Client: The target is a Core-binding (CB) domain-containing protein from Planctomycetota.

Target sequence: MQTSDKTISQVFDEFLSDQEDRLKPKTFAKYRSIIDLFESYLESYWPSHDQDEYKKITGNGGTFCGTFGPEEILGGYSEFLGYFMPHKVMCGKDTMQAAGTVTKKLAKWLAEKGYVEDASFAEDRAGEAAKELPAAQDVLDLLDEFVDLNAPDDYEDEIQDHFWIKKIEPGKLWLEALTMHDGVIGPVPVPKKVTQIVKEMWDIGGVIVKTSRGWRFLEVWKVSP

Starting minibinder: GLSRHRLLLIAEFVEDAAERFARRWPSLSEEEKEEAYRKQRESILSIFEEFPEVREYLKDQFERGIHPKTLSKEAYDFLKEVVFSN

Modelled complex:
Amino acid sequence: MQTSDKTISQVFDEFLSDQEDRLKPKTFAKYRSIIDLFESYLESYWPSHDQDEYKKITGNGGTFCGTFGPEEILGGYSEFLGYFMPHKVMCGKDTMQAAGTVTKKLAKWLAEKGYVEDASFAEDRAGEAAKELPAAQDVLDLLDEFVDLNAPDDYEDEIQDHFWIKKIEPGKLWLEALTMHDGVIGPVPVPKKVTQIVKEMWDIGGVIVKTSRGWRFLEVWKVSP
Amino acid sequence: GLSRHRLLLIAEFVEDAAERFARRWPSLSEEEKEEAYRKQRESILSIFEEFPEVREYLKDQFERGIHPKTLSKEAYDFLKEVVFSN
Repeated sequence: MQTSDKTISQVFDEFLSDQEDRLKPKTFAKYRSIIDLFESYLESYWPSHDQDEYKKITGNGGTFCGTFGPEEILGGYSEFLGYFMPHKVMCGKDTMQAAGTVTKKLAKWLAEKGYVEDASFAEDRAGEAAKELPAAQDVLDLLDEFVDLNAPDDYEDEIQDHFWIKKIEPGKLWLEALTMHDGVIGPVPVPKKVTQIVKEMWDIGGVIVKTSRGWRFLEVWKVSP
Repeated sequence: GLSRHRLLLIAEFVEDAAERFARRWPSLSEEEKEEAYRKQRESILSIFEEFPEVREYLKDQFERGIHPKTLSKEAYDFLKEVVFSN
């Protein structure tokens, strides 16, 4: 049940107005950009609500952010930061960092304004994302360079998938394929610097191949924390 | 059933496969195109057979108009054809 008369759209407008009053224009533009992305996420993915409700509201010309209140905002943080930003948004490290810093500020602001009672979990999630999202792009760059220099010419088995990182040792990863039922695959050689950044259950989309020397990355498409 | 996280990742894998296929399509000879199309279509349908929830999710995304924002036109046309095929 909604505890406020305001919609998400109205609350985002209020937040942006307050930020515009205190921020330089270039910084404010980043805040606006992240709020626009978050609105796009909410409207596209309609978190925590079923298909019937979506059809009823959109059939009458309504929107998620024009219908639901601010109590729905923090529940979207994990999927926005952990899925939407790394998988659906093509942007640089500055925007990835801003996704974390802006949503962290928003979470604090919602609690300060009384729209939510406790935002500490969302603040922590957003703070973590501010570090991990840009780091994932660094890892992708390192893996792309490594593959460009070391891709095998002669191999047999090929797996194209998304892979969870199951085990990490210096310069080596063990992976589990998302759509294949092959168990844990590895070791797969990577730069030592990559193993210093990534964590278990980070996701790598790409292609691995079996060579006479073991499994090797052939392509890397995406890295997500 | 699939967790929401796994569902979203498998759906993205299918979308990415469609995009990679669309990107390589112009470089294929006419002889290569028919076989490449068949293999890519069969690969995606095999995923839908194992994970029918993913096919239903992708149908919902098409109905909501999400794919025009996330896929090239060529990938969109191909994926739509496979998702709604019999």

Consultant: Every structure and binding effect discussed here is predicted by computation, not measured.

Client: What happens with binder Arg4 to Tyr?

Consultant: It is predicted to bind worse than the starting design, which remains the current lead. Arg4 forms a salt bridge with target Glu79, which neutral tyrosine cannot replace. That may explain the loss, though the candidate has no reliable pose.

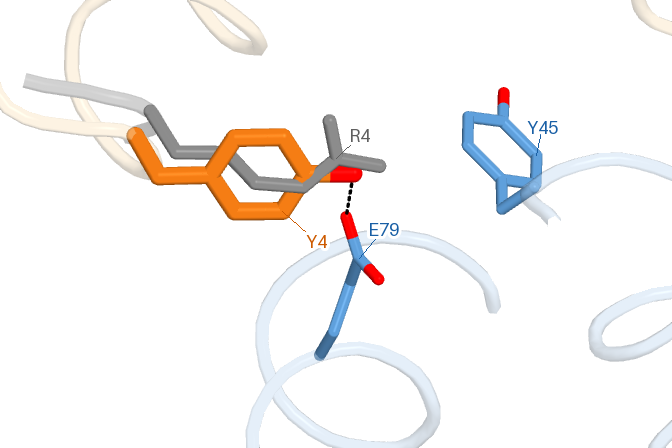
Arg4 to Tyr near target Tyr45 and Glu79, with the old side chain gray, the new one orange and target residues blue. Dashes in these pictures mark polar contacts in a single prediction; the text counts only contacts that most of the models share.

Client: And Glu63 to Ser?

Consultant: Predicted binding is about the same, so Glu63 stays. It only grazes target Gln51 and Lys55, and serine still brushes Gln51, so little seems to depend on it.

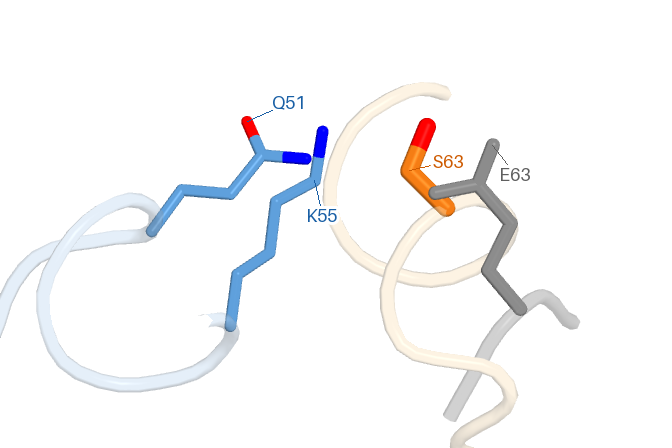
Glu63 to Ser beside target Gln51 and Lys55.

Client: What about Arg6 to Lys, Arg20 to Glu and Glu50 to Gln together?

Consultant: Expect a weaker binder, which is not kept. In the current lead, Arg6 rests on target Trp164 and hydrogen-bonds to the Leu178 backbone, Arg20 lies against target Trp221, and Glu50 hydrogen-bonds to target His181. The candidate's placement is uncertain, and no single substitution can be blamed.

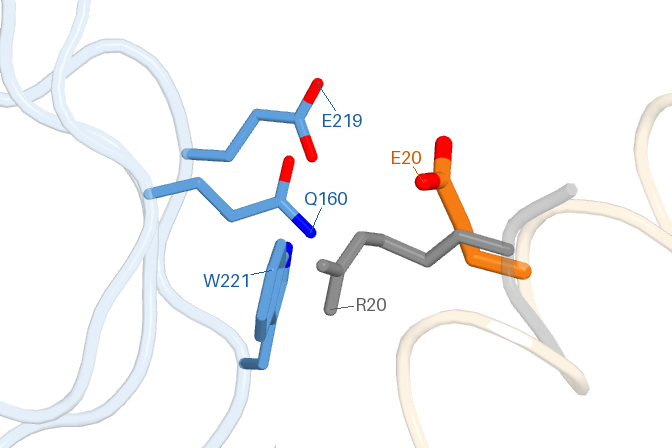
Arg20 to Glu near target Gln160, Glu219 and Trp221.

Client: Suppose we combine Arg4 to Lys, Glu12 to Arg and Glu50 to Gln?

Consultant: This candidate is predicted to bind worse and is dropped. Binder Glu12 hydrogen-bonds to target His87 and pairs with Lys222, so arginine could bring repulsion there. With no dependable pose, and the contacts of binder Arg4 and Glu50 also at stake, that is only an inference.

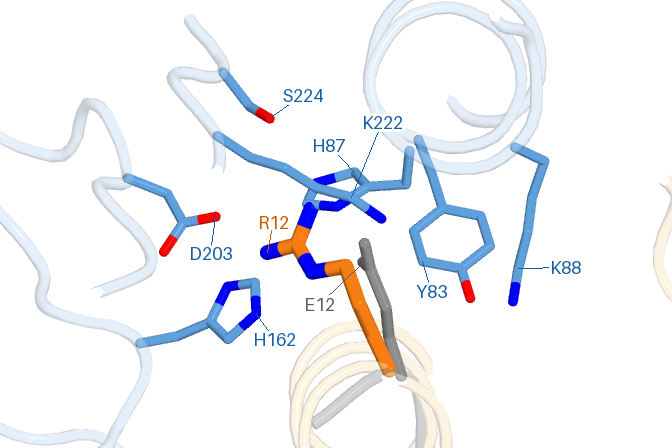
Glu12 to Arg, overlaid on the earlier design's pose, near target Tyr83, His87, Lys88, His162 and Lys222.

Client: How about Arg4 to Lys, Glu12 to Met and Glu15 to Arg?

Consultant: It is expected to be a much weaker binder, so the current lead holds. Binder Glu12 and Glu15 pair with target Lys222 and Lys88, respectively. Removing both acids and adding a positive charge plausibly spoils that match, but the new pose is unresolved and Arg4 changes too.

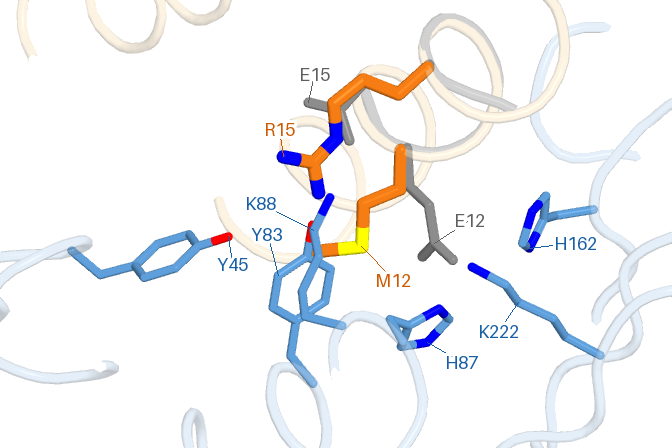
Glu12 to Met and Glu15 to Arg, overlaid on the earlier design's pose, near target Tyr83, His87, Lys88 and Lys222.

Client: And Arg4 to Lys with Leu8 to Phe and Glu50 to Tyr?

Consultant: The combination is predicted to bind worse and is set aside. Binder Leu8 nestles against target Glu79 and Tyr83, where a ring might crowd, while the other substitutions alter the partners of target Glu79 and His181. No clear pose emerges to separate these effects.

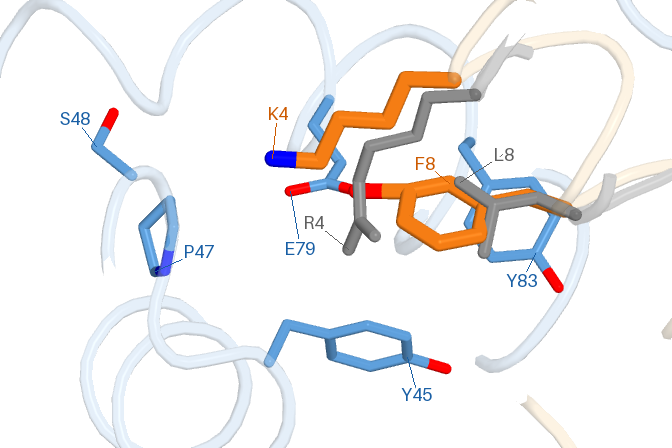
Leu8 to Phe and Arg4 to Lys near target Tyr45, Glu79 and Tyr83.

Client: What does Glu12 to Asp do?

Consultant: It is expected to be a much stronger binder and becomes the current lead. Aspartate keeps the links to target His87 and Lys222, adds a salt bridge with Lys88, and sits against Tyr83 and His162. Binder Thr70 also meets target Lys88. The shorter side chain apparently places the same charge better between the lysines.

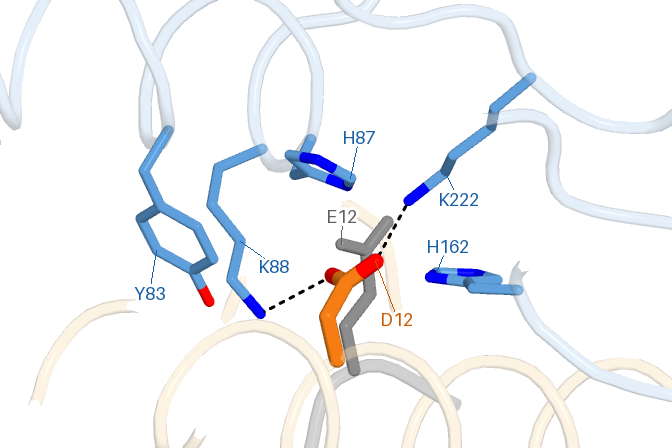
Glu12 to Asp among target Tyr83, His87, Lys88, His162 and Lys222.

Client: Building on that, Glu50 to Lys?

Consultant: This one is predicted to bind worse, so Glu50 stays. Lysine gives up target His181 for a salt bridge with Asp182 and a hydrogen bond to the Thr179 backbone. Elsewhere some contacts form, but binder Asp16 loses target His162 and binder Thr70 loses Lys88. The gains seem not to cover the losses.

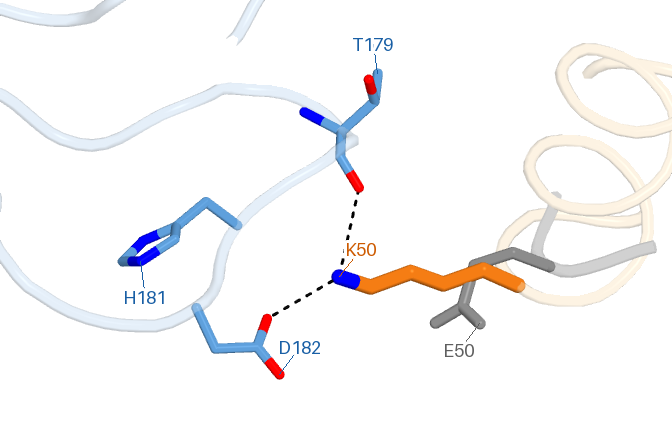
Glu50 to Lys beside target Thr179, His181 and Asp182.

Client: What about Phe13 to Val?

Consultant: Predicted to bind better, it takes over as the current lead. Valine gives up the ring's contact with target Trp221 but still touches Asp161, His162 and Thr179, and a backbone hydrogen bond forms with Gln160. Binder Asp12 also gains a hydrogen bond to target Tyr83. Less bulk may let the helix settle more snugly.

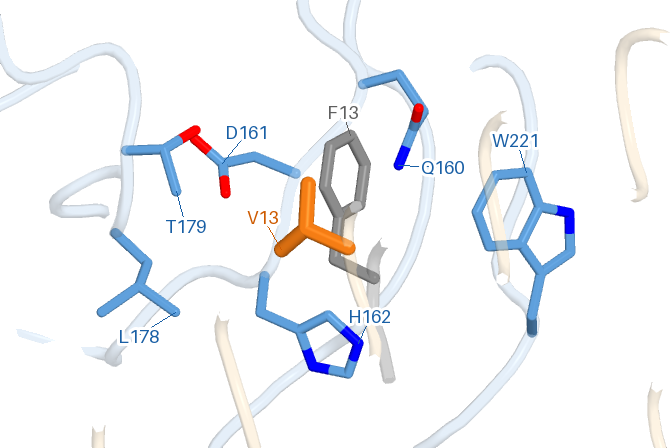
Phe13 to Val near target Gln160, Asp161, His162, Thr179 and Trp221.

Client: And Ala17 to Lys, Arg20 to Tyr and Lys69 to Glu?

Consultant: Together they are expected to make a stronger binder, and all are carried forward. Tyr20 trades arginine's salt bridges with target Glu158 and Glu219 for a hydrogen bond to Glu158, and lies against Gln160, Val207, Glu219 and Trp221. Binder Lys17 only skims the target, and position 69 has no lasting contact before or after. Binder Gln40 and Ile47 also reach target Gln160 and Thr179, respectively. The ring is a plausible contributor, but its effect is not isolated.

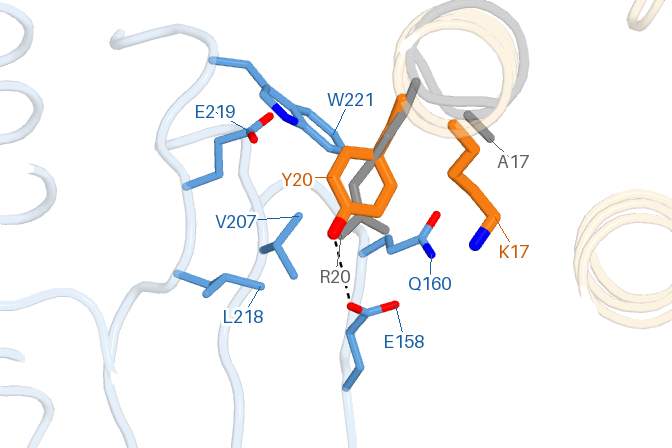
Arg20 to Tyr and Ala17 to Lys near target Glu158, Gln160, Val207, Glu219 and Trp221.

Client: What happens with Ile10 to Asp?

Consultant: It is predicted to bind far worse and is discarded. Ile10 presses against target Leu178 and Thr179, whereas aspartate scarcely reaches Thr179. The binder shifts, losing its hydrogen bonds from Gln40 to target Gln160 and from Glu50 to target His181. A short, charged side chain probably suits this nonpolar contact poorly.

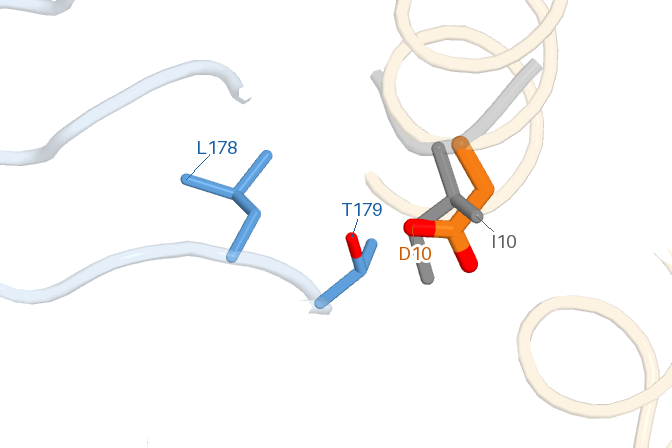
Ile10 to Asp beside target Leu178 and Thr179.

Client: And Ile10 to Phe?

Consultant: Predicted binding is essentially unchanged, and Ile10 is retained. Phenylalanine covers the same target residues, and binder Leu9 now touches target Leu178 too. The site seems to need hydrophobic packing more than one exact shape.

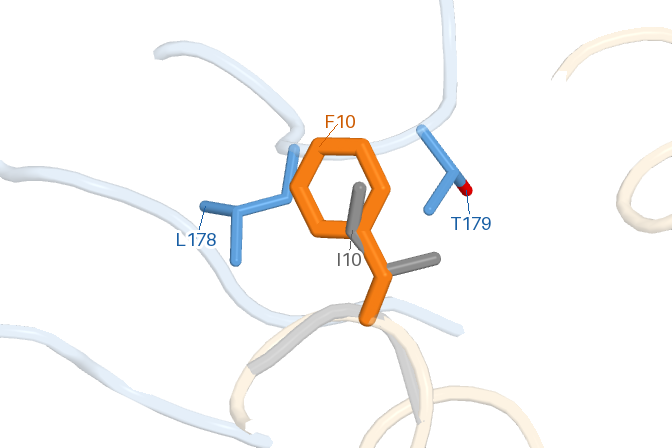
Ile10 to Phe beside target Leu178 and Thr179.

Client: How does Lys17 to Met fare?

Consultant: It is expected to bind about as well, so Lys17 stays. Either side chain only brushes target Gln160 and Trp221. Nearby packing rearranges and binder Glu50 loses its hydrogen bond to target His181, with no evident net cost.

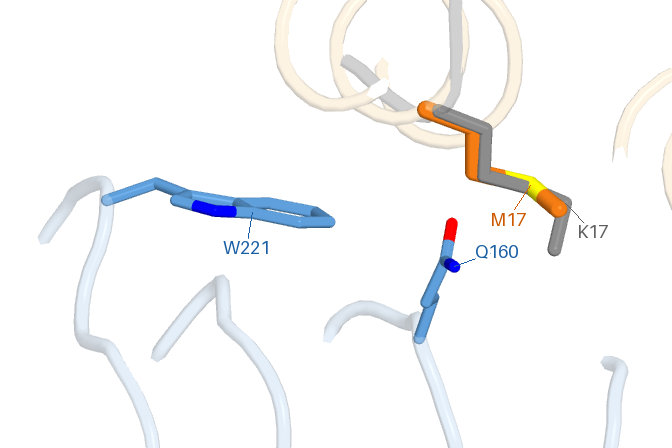
Lys17 to Met near target Gln160 and Trp221.

Client: What about Phe51 to Met, Tyr57 to Trp and Arg64 to Glu?

Consultant: The prediction is level with the current lead, which stands. Met51 largely loses phenylalanine's contact with target Thr179, Trp57 leans more fully on target Tyr45, and Glu64 touches target Tyr54 as arginine does. These effects may cancel, or each may be small.

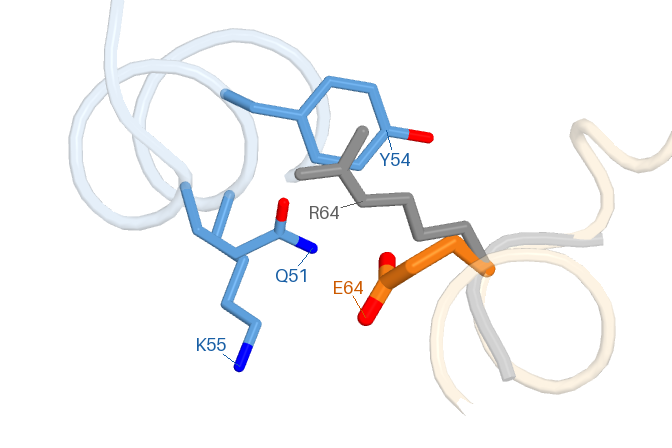
Arg64 to Glu near target Gln51, Tyr54 and Lys55.

Client: And Arg64 to Met alone?

Consultant: It is predicted to bind about equally and is not adopted. Methionine keeps the contact with target Tyr54, adds a backbone hydrogen bond to it and touches Gln51. Those additions bring no clear benefit, and charge here seems unimportant.

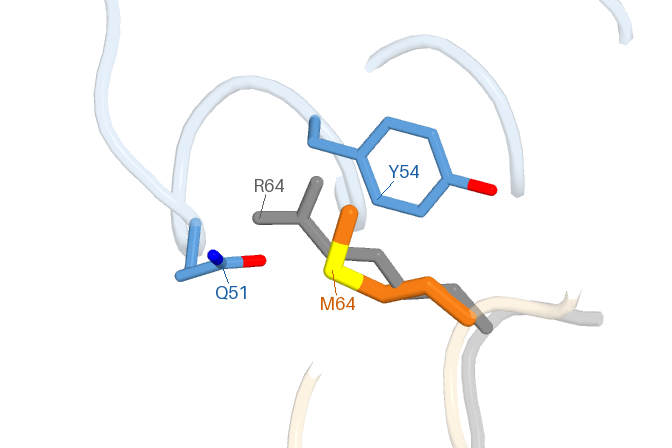
Arg64 to Met beside target Gln51 and Tyr54.

Client: Which design is best overall?

Consultant: The one carrying Glu12 to Asp, Phe13 to Val, Ala17 to Lys, Arg20 to Tyr and Lys69 to Glu. It is expected to be a far stronger binder than the start, with a confidently modelled interface.

Final sequence: GLSRHRLLLIADVVEDKAEYFARRWPSLSEEEKEEAYRKQRESILSIFEEFPEVREYLKDQFERGIHPETLSKEAYDFLKEVVFSN

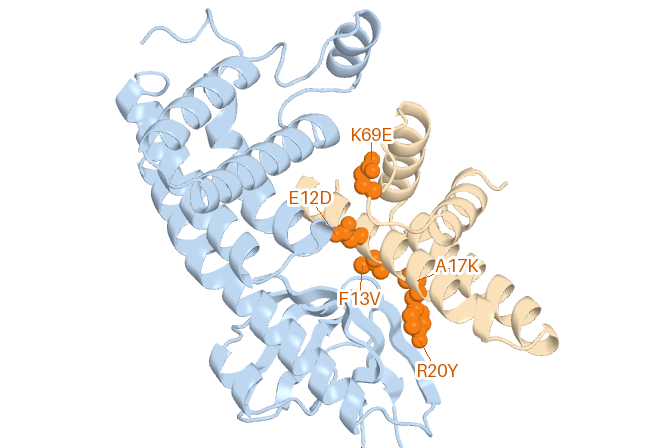
The final complex, with the target pale blue, the binder pale orange and side chains that differ from the start as orange spheres.

Client: So what does this target want from a binder?

Consultant: The predictions favor an interface carried mainly by the binder's first helix. Its Asp12, Glu15 and Asp16 meet target Lys88 and Lys222, with the short acid clearly preferred at 12. Binder position 10 needs a hydrophobic side chain against target Leu178 and Thr179, and compact valine beats phenylalanine at 13. Tyr20 fits against target Val207 and Trp221, though its support comes from a combined change.

The predictions also favor keeping binder Arg4 opposite target Glu79, and Leu8 and Leu9 remain against target Tyr83. Binder positions 17, 63 and 64 look tolerant. Avoid aspartate at 10, tyrosine at 4, lysine at 50 and, more tentatively, neutral or positive replacements for the acids facing the target's lysines.